Scientist: Which surface of the target does this nanobody cover?

Colleague: The target is a lipocalin-like domain-containing protein from Flammeovirga. The nanobody covers strands bearing aromatic and aliphatic side chains, bordered by a helix and loops with charged residues. Every structure and binding effect here is computed from modelled interfaces, not measured.

Scientist: Both chains are numbered sequentially, without an antibody numbering scheme.

The target is: MKKQIAYMIIMAVLLFSCEISTKTKKKNSTPKTFEQLQGNYILDSVRFIEILKTDVIPEHTSGKVRIEEDSIFLTFLYSNLTSEVNAKLVMDKDSVTVNEGGVTKAFLVHRKQRIYYVSLDRKAFIPFKKL

The starting nanobody is: QVQLVESGGGLVQPGGSLRLSCAASGSTSGIYIMGWYRQAPGEQRESVASMIGDSLAIYADSVKGRFTISRDNAKNTVALQMNSLKPEDTAVYYCHARARVRGREIDYWGQGTQVTVSS

Backbone model:
């Protein structure tokens, strides 16, 4: 019956629609303000030590950021603790914010070849350098 | 000269919940990490969850999905919501704060609050 005939046909139609929609939307949806941010980044441990003004950071500290269009994917390992952020970048006036689930979690600051994941109170800065 | 005061510990059955709270007082303007450590008898103190600034929460693998840390910077408080508690969560829980004062890093510790998960 119905839409069911369609269990395999629906999958084929979804593939058509998905491919066309995906290509069109991806090509047209990258904001200009985020074009300089695109790519892959890794924790800048030297800069992180300078920001923290400490002799040493915890063993097994690492981090990665990937930015595709308006999406940001961050993983951060600090002293055996792990954080993952899968969020959207949003331009708020002259600031770039990181929004997860409709909630602003942080600011993203871009300077030259670095981005900084910055706490809302601006007391914590996690530096990432572009690969 | 930062004082940390914990509250909310107690005895709870497996699968239960507790909410720990910690308030920081004194010279708090330099605090940029607040969090929780725990120590079971005969074991080393281990980190459980920390909040860097007010937005980056970091968790131990053993508590991910069950514990949630939150921070109210206006009041310099941090809370730990502990759900689905297990006997292995039994420990003294210590509030921790890390501050940067005149280029030095200083760690502050609370007195600890006992959490016991037992039938």
């Amino acid at each position: 019956m119905k839409k069911q005939i369609a269990y395999m046909i629906i999958m084929a139609v979804l593939l058509f629609s998905c491919e066309i929609s995906t290509k069109t939307k991806k090509k047209n949806s990258t904001p200009k303000t985020f074009e300089q941010l695109q790519g892959n980044y890794i924790l800048d441990s030297v800069r992180f030590i300078e920001i923290l003004k400490t002799d040493v950071i915890p063993e097994h500290t690492s981090g990665k950021v990937r930015i595709e269009e308006d999406s940001i994917f961050l993983t951060f390992l600090y002293s055996n603790l792990t954080s993952e952020v899968n969020a959207k970048l949003v331009m708020d006036k002259d600031s770039v914010t990181v929004n997860e689930g409709g909630v602003t979690k942080a600011f993203l600051v871009h300077r030259k070849q670095r981005i900084y994941y910055v706490s809302l109170d601006r007391k914590a800065f996690i530096p990432f350098k572009k690969l | 000269q930062v004082q940390l005061v914990e509250s909310g510990g107690g005895l709870v059955q497996p699968g239960g919940s507790l909410r720990l709270s910690c308030a920081a007082s004194g010279s708090t303007s330099g605090i940029y990490i607040m969090g929780w450590y725990r120590q079971a008898p005969g074991e080393q103190r281990e980190s459980v969850a920390s909040m860097i600034g007010d937005s980056l929460a970091i968790y131990a693998d053993s508590v991910k999905g069950r514990f949630t840390i939150s921070r109210d910077n206006a009041k310099n408080t941090v809370a730990l919501q502990m759900n689905s508690l297990k006997p292995e969560d039994t420990a003294v829980y210590y509030c921790h704060a890390r501050a940067r004062v005149r280029g030095r890093e200083i760690d502050y510790w609370g007195q600890g609050t006992q959490v016991t998960v037992s039938s």

Each design is built on the best so far, the template. What does I33L in CDR1 do?

Colleague: Binder Ile33 only grazes target Tyr78. With leucine, predicted affinity falls, so the template stays. No reliable pose emerges to explain why.

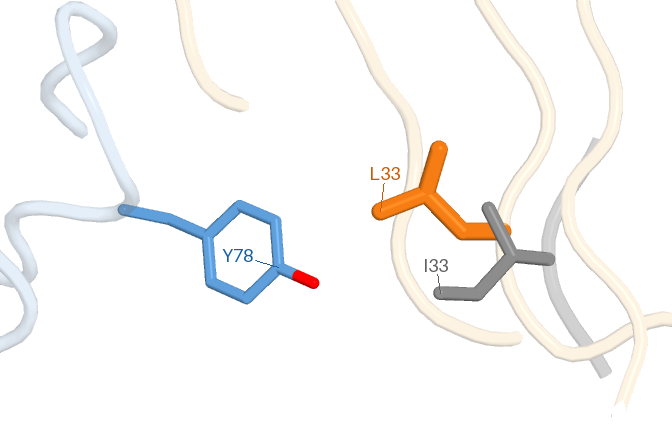
I33L beside target Tyr78, with the old side chain gray, the new one orange and target residues blue. Each close-up shows one of several predicted models, with close polar atoms joined by dashes; the text counts only contacts that most of the models share.

Scientist: What about I58L in CDR2?

Colleague: Binder Ile58 rests against target Phe76, Tyr78, Leu81, Thr82 and Ser83. Predicted affinity rises, and this design becomes the template. Leucine keeps all those contacts except Tyr78. It is similarly hydrophobic but branches farther from the backbone, which may fit these strands better.

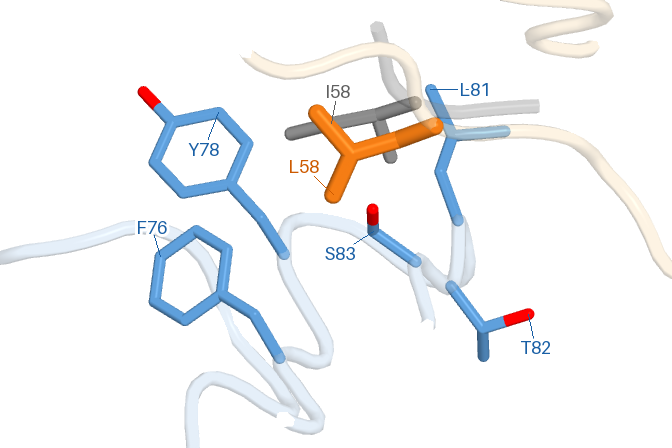
I58L with target Phe76, Tyr78, Leu81, Thr82 and Ser83.

Scientist: And E105Q in CDR3?

Colleague: Binder Glu105 lightly brushes target Leu52 and Thr54. The mutation raises predicted affinity and is kept. Glutamine only skims Thr54, but binder Ser55 and Arg100 gain hydrogen bonds to the backbones of target Leu120 and Leu52, respectively. Removing the charge may help the loops settle.

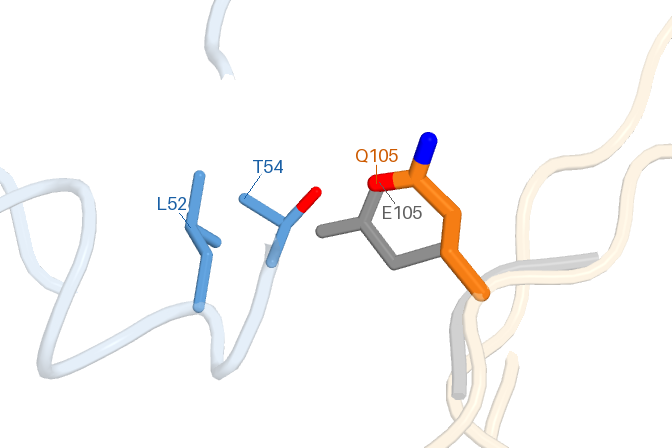
E105Q near target Leu52 and Thr54.

Scientist: How does D54E/Y59M/R100Y fare?

Colleague: In CDR2, Asp54 hydrogen-bonds to the backbone of target Leu120 and Asp121, and Tyr59 pairs backbones with target Thr82. In CDR3, Arg100 bonds to target Leu52 and lies against it and Lys53. Predicted affinity falls, so none is kept. Methionine preserves the backbone pairing, but Glu54 and Tyr100 lose their predecessors' hydrogen bonds. Either loss could contribute.

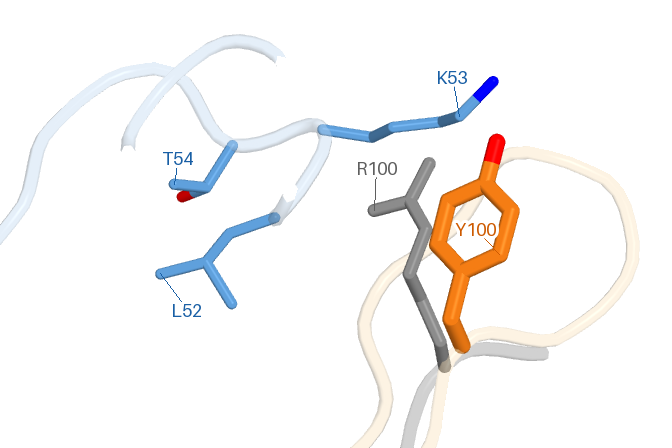
R100Y with target Leu52, Lys53 and Thr54.

Scientist: What happens with S55E?

Colleague: Ser55 in CDR2 hydrogen-bonds to the backbone of target Lys105 and Leu120 and touches Ser119. Predicted affinity falls sharply, and serine stays. Glutamate forms a salt bridge with target Lys105 but gives up both backbone bonds. The charge pair apparently cannot replace a small hydroxyl fitted close to the main chain.

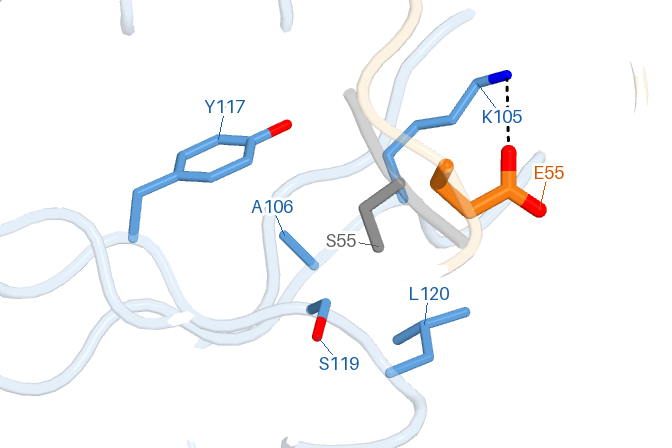
S55E among target Lys105, Tyr117, Ser119 and Leu120.

Scientist: What does I33L do on the current template?

Colleague: Binder Ile33 now sits against target Tyr78. Predicted affinity is about unchanged, and the template stands. Leucine holds the same contact, suggesting an even trade, although binder Ser55 loses its bond to target Leu120.

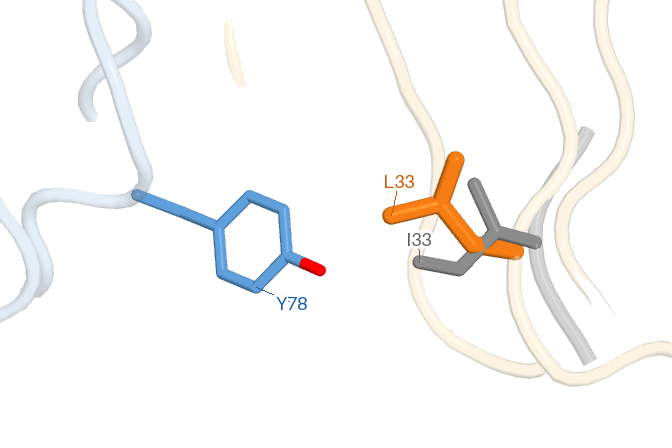
I33L next to target Tyr78.

Scientist: And S29P/L56W/L58G?

Colleague: The backbone of Ser29 in CDR1 bonds to target Lys123. In CDR2, Leu56 touches target Phe76 and Ser83, while Leu58 covers both, plus Tyr78, Leu81 and Thr82. There is a large fall in predicted affinity, and all three are dropped. Without a dependable pose, the cause is uncertain: glycine removes a well-packed side chain, tryptophan may crowd the strands, and proline restricts the backbone.

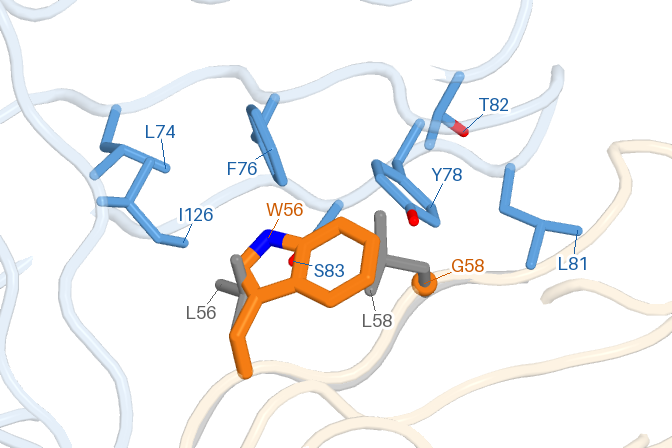
L56W/L58G with target Leu74, Phe76, Tyr78, Leu81, Ser83 and Ile126.

Scientist: What comes of I52L/L56F/R100S?

Colleague: In CDR2, Ile52 touches target Phe76, and Leu56 touches Phe76 and Ser83. Binder Arg100 still engages target Leu52 and Lys53. Predicted affinity rises, and all three join the template.

The binder's new Leu52 meets target Phe48 and Ile126, while its Phe56 spreads across target Leu74, Phe76, Ser83, Tyr117 and Ile126. Binder Ser100 bonds to the backbone of target Lys53, and CDR3 residues Gly103, Arg104 and Gln105 all gain contact with target Asp55. The ring plausibly fills a hydrophobic patch while serine lets CDR3 approach, but no mutation can be credited alone.

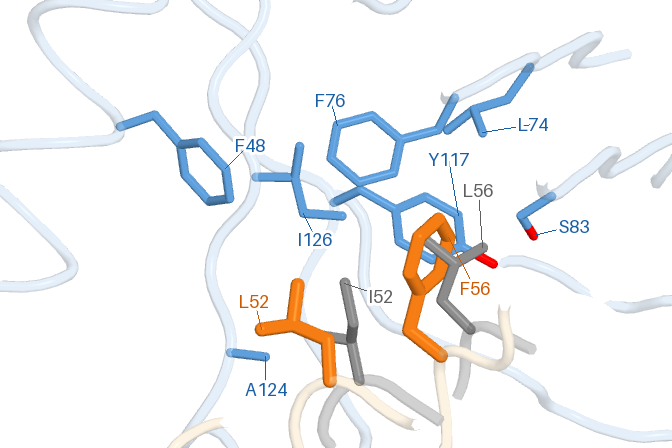
I52L/L56F with target Phe48, Leu74, Phe76, Tyr117 and Ile126.

Scientist: How about Y32T/G53K/D54T?

Colleague: Tyr32 in CDR1 leans on Leu52 of the target helix. In CDR2, Gly53 grazes target Ala124, and Asp54 lies against target Asp121, a like charge. Predicted affinity falls steeply, leaving the template as it is.

Thr32 keeps the helix contact, the new lysine presses on Ala124, and the threonine at 54 bonds to Asp121. Those look favorable, yet binder Arg98 loses its bond to target Tyr78, and binder Arg104 and Gln105 lose contacts with target Asp55. Together the mutations may shift the nanobody at CDR3's expense.

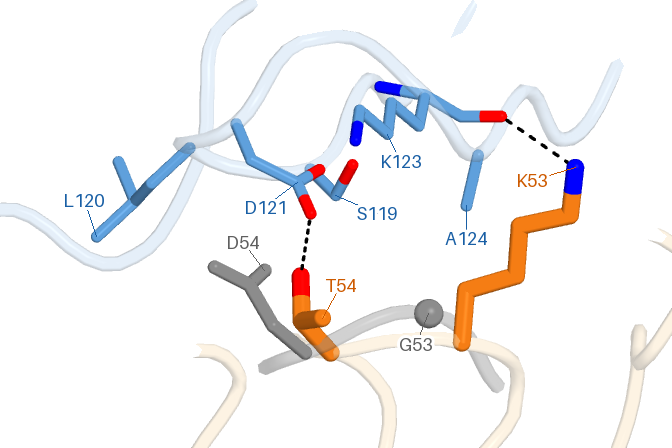
G53K/D54T beside target Leu120, Asp121, Lys123 and Ala124.

Scientist: What does R104T do?

Colleague: Arg104 in CDR3 lies along target Asp55. Threonine lowers predicted affinity and is not kept. It only brushes target Lys53, and binder Gln105 loses contacts with target Asp55 and Val56. A long, positive side chain probably helps hold CDR3 beside the aspartate.

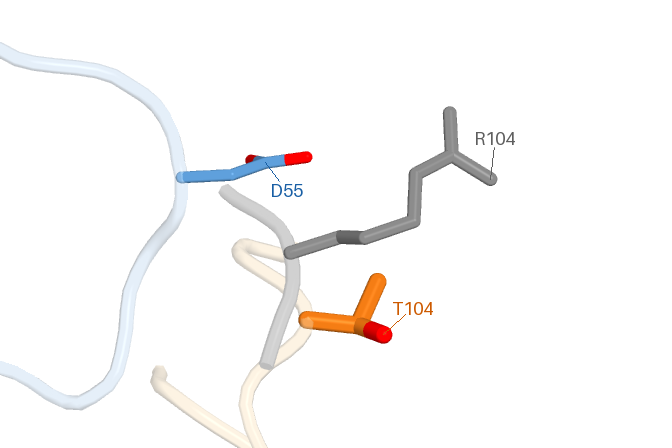
R104T with target Asp55.

Scientist: And L58R?

Colleague: Binder Leu58 covers the target strands around Phe76, Tyr78 and Leu81. Predicted affinity falls a long way, so leucine remains. The new pose is too uncertain to read, but burying a charge on this hydrophobic surface is probably costly.

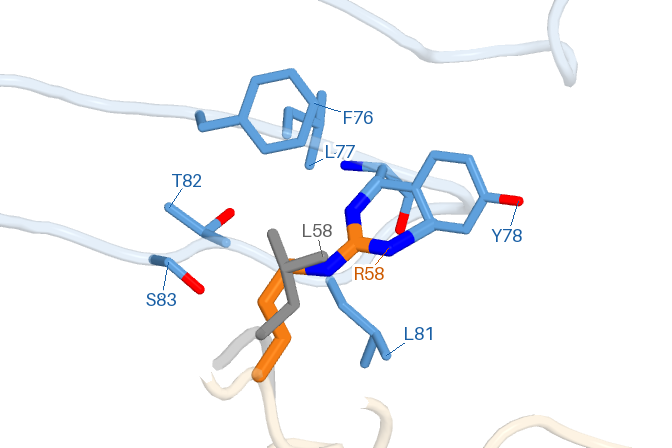
L58R with target Phe76, Tyr78, Leu81, Thr82 and Ser83.

Scientist: What is the effect of Y32I?

Colleague: Binder Tyr32 rests on target Leu52. Predicted affinity falls, and the template holds. Isoleucine leaves the helix and just reaches target Lys123. Despite new hydrogen bonds elsewhere, binder Ile33 and Leu58 both lose target Tyr78, suggesting that tyrosine helps seat the surrounding interface.

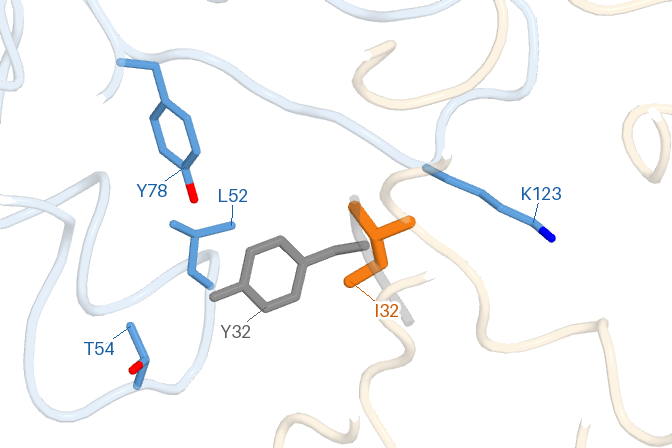
Y32I among target Leu52, Thr54, Tyr78 and Lys123.

Scientist: How does S100Y compare?

Colleague: Binder Ser100 bonds to the backbone of target Lys53 and touches Thr54. With tyrosine, predicted affinity falls, so serine stays. The ring contacts Lys53 without that bond, binder Gly103 and Arg104 lose target Asp55, and binder Arg98 loses its bond to target Tyr78. The bulk likely displaces CDR3.

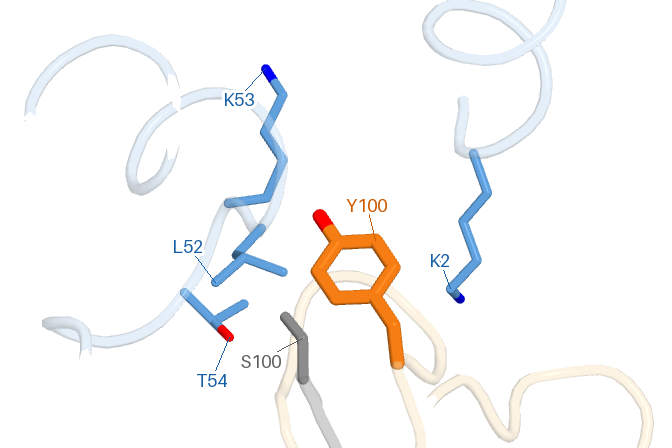
S100Y near target Leu52, Lys53 and Thr54.

Scientist: And Y32R?

Colleague: This again replaces the tyrosine resting on target Leu52. Predicted affinity falls sharply, and the mutation is discarded. Arginine bonds to the backbone of target Lys123 but sits near the positive target Lys53. Binder Leu58 and Arg98 lose contacts with target Tyr78. Repulsion may compound the lost helix contact.

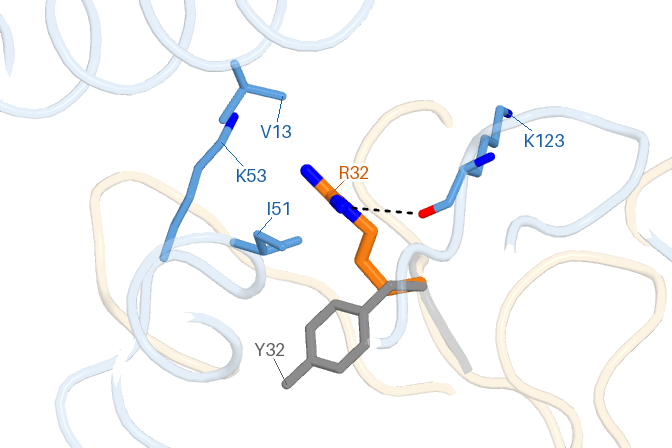
Y32R, with the old binder laid onto the new pose, near target Ile51, Lys53 and Lys123.

Scientist: What does I33L do on this template?

Colleague: Binder Ile33 contacts target Tyr78. Predicted affinity rises, and leucine is adopted. It keeps that contact, while binder Leu52 trades target Ile126 for Phe76. The contacts do not clearly explain the gain. Since the same mutation is unfavorable or neutral on earlier templates, its effect seems to depend on the surrounding residues.

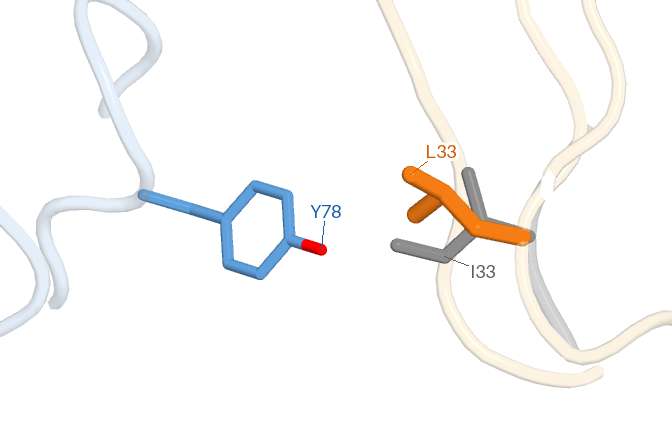
I33L alongside target Tyr78.

Scientist: Which design is best overall?

Colleague: This one, carrying I33L/I52L/L56F/I58L/R100S/E105Q. Its predicted affinity is far above the starting nanobody's, and its interface is modelled with confidence.

Its sequence is: QVQLVESGGGLVQPGGSLRLSCAASGSTSGIYLMGWYRQAPGEQRESVASMLGDSFALYADSVKGRFTISRDNAKNTVALQMNSLKPEDTAVYYCHARASVRGRQIDYWGQGTQVTVSS

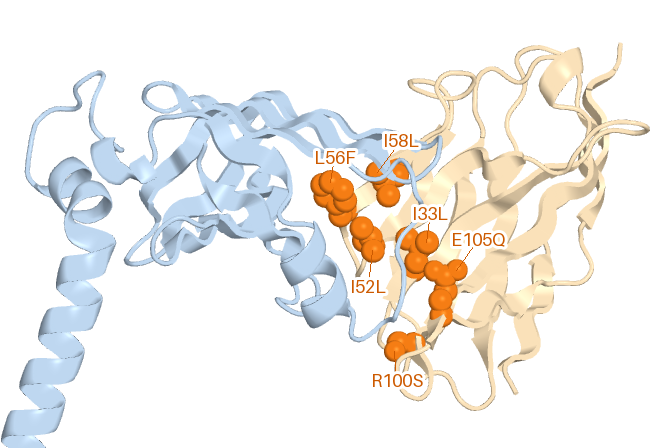
The whole final complex, with the target pale blue, the binder pale orange and side chains that differ from the start as orange spheres.

Scientist: So what does this target want from a binder?

Colleague: The predictions favor hydrophobic side chains over target Phe76, Tyr78 and their neighbors: leucine at binder position 58, leucine at 33 in the right context, and Leu52 with Phe56, though those two arrive together with Ser100. Binder positions 57 and 59 add backbone hydrogen bonds along the strand.

Around that core, they favor binder Tyr32 against the helix, small serines at 55 and 100 that bond to target backbone, neutral Gln105, and Arg104 beside target Asp55. They disfavor arginine at binder positions 32 and 58, isoleucine at 32, glutamate at 55, tyrosine at 100 and threonine at 104. They also suggest avoiding a new salt bridge or hydrogen bond that comes at the cost of existing packing and backbone contacts.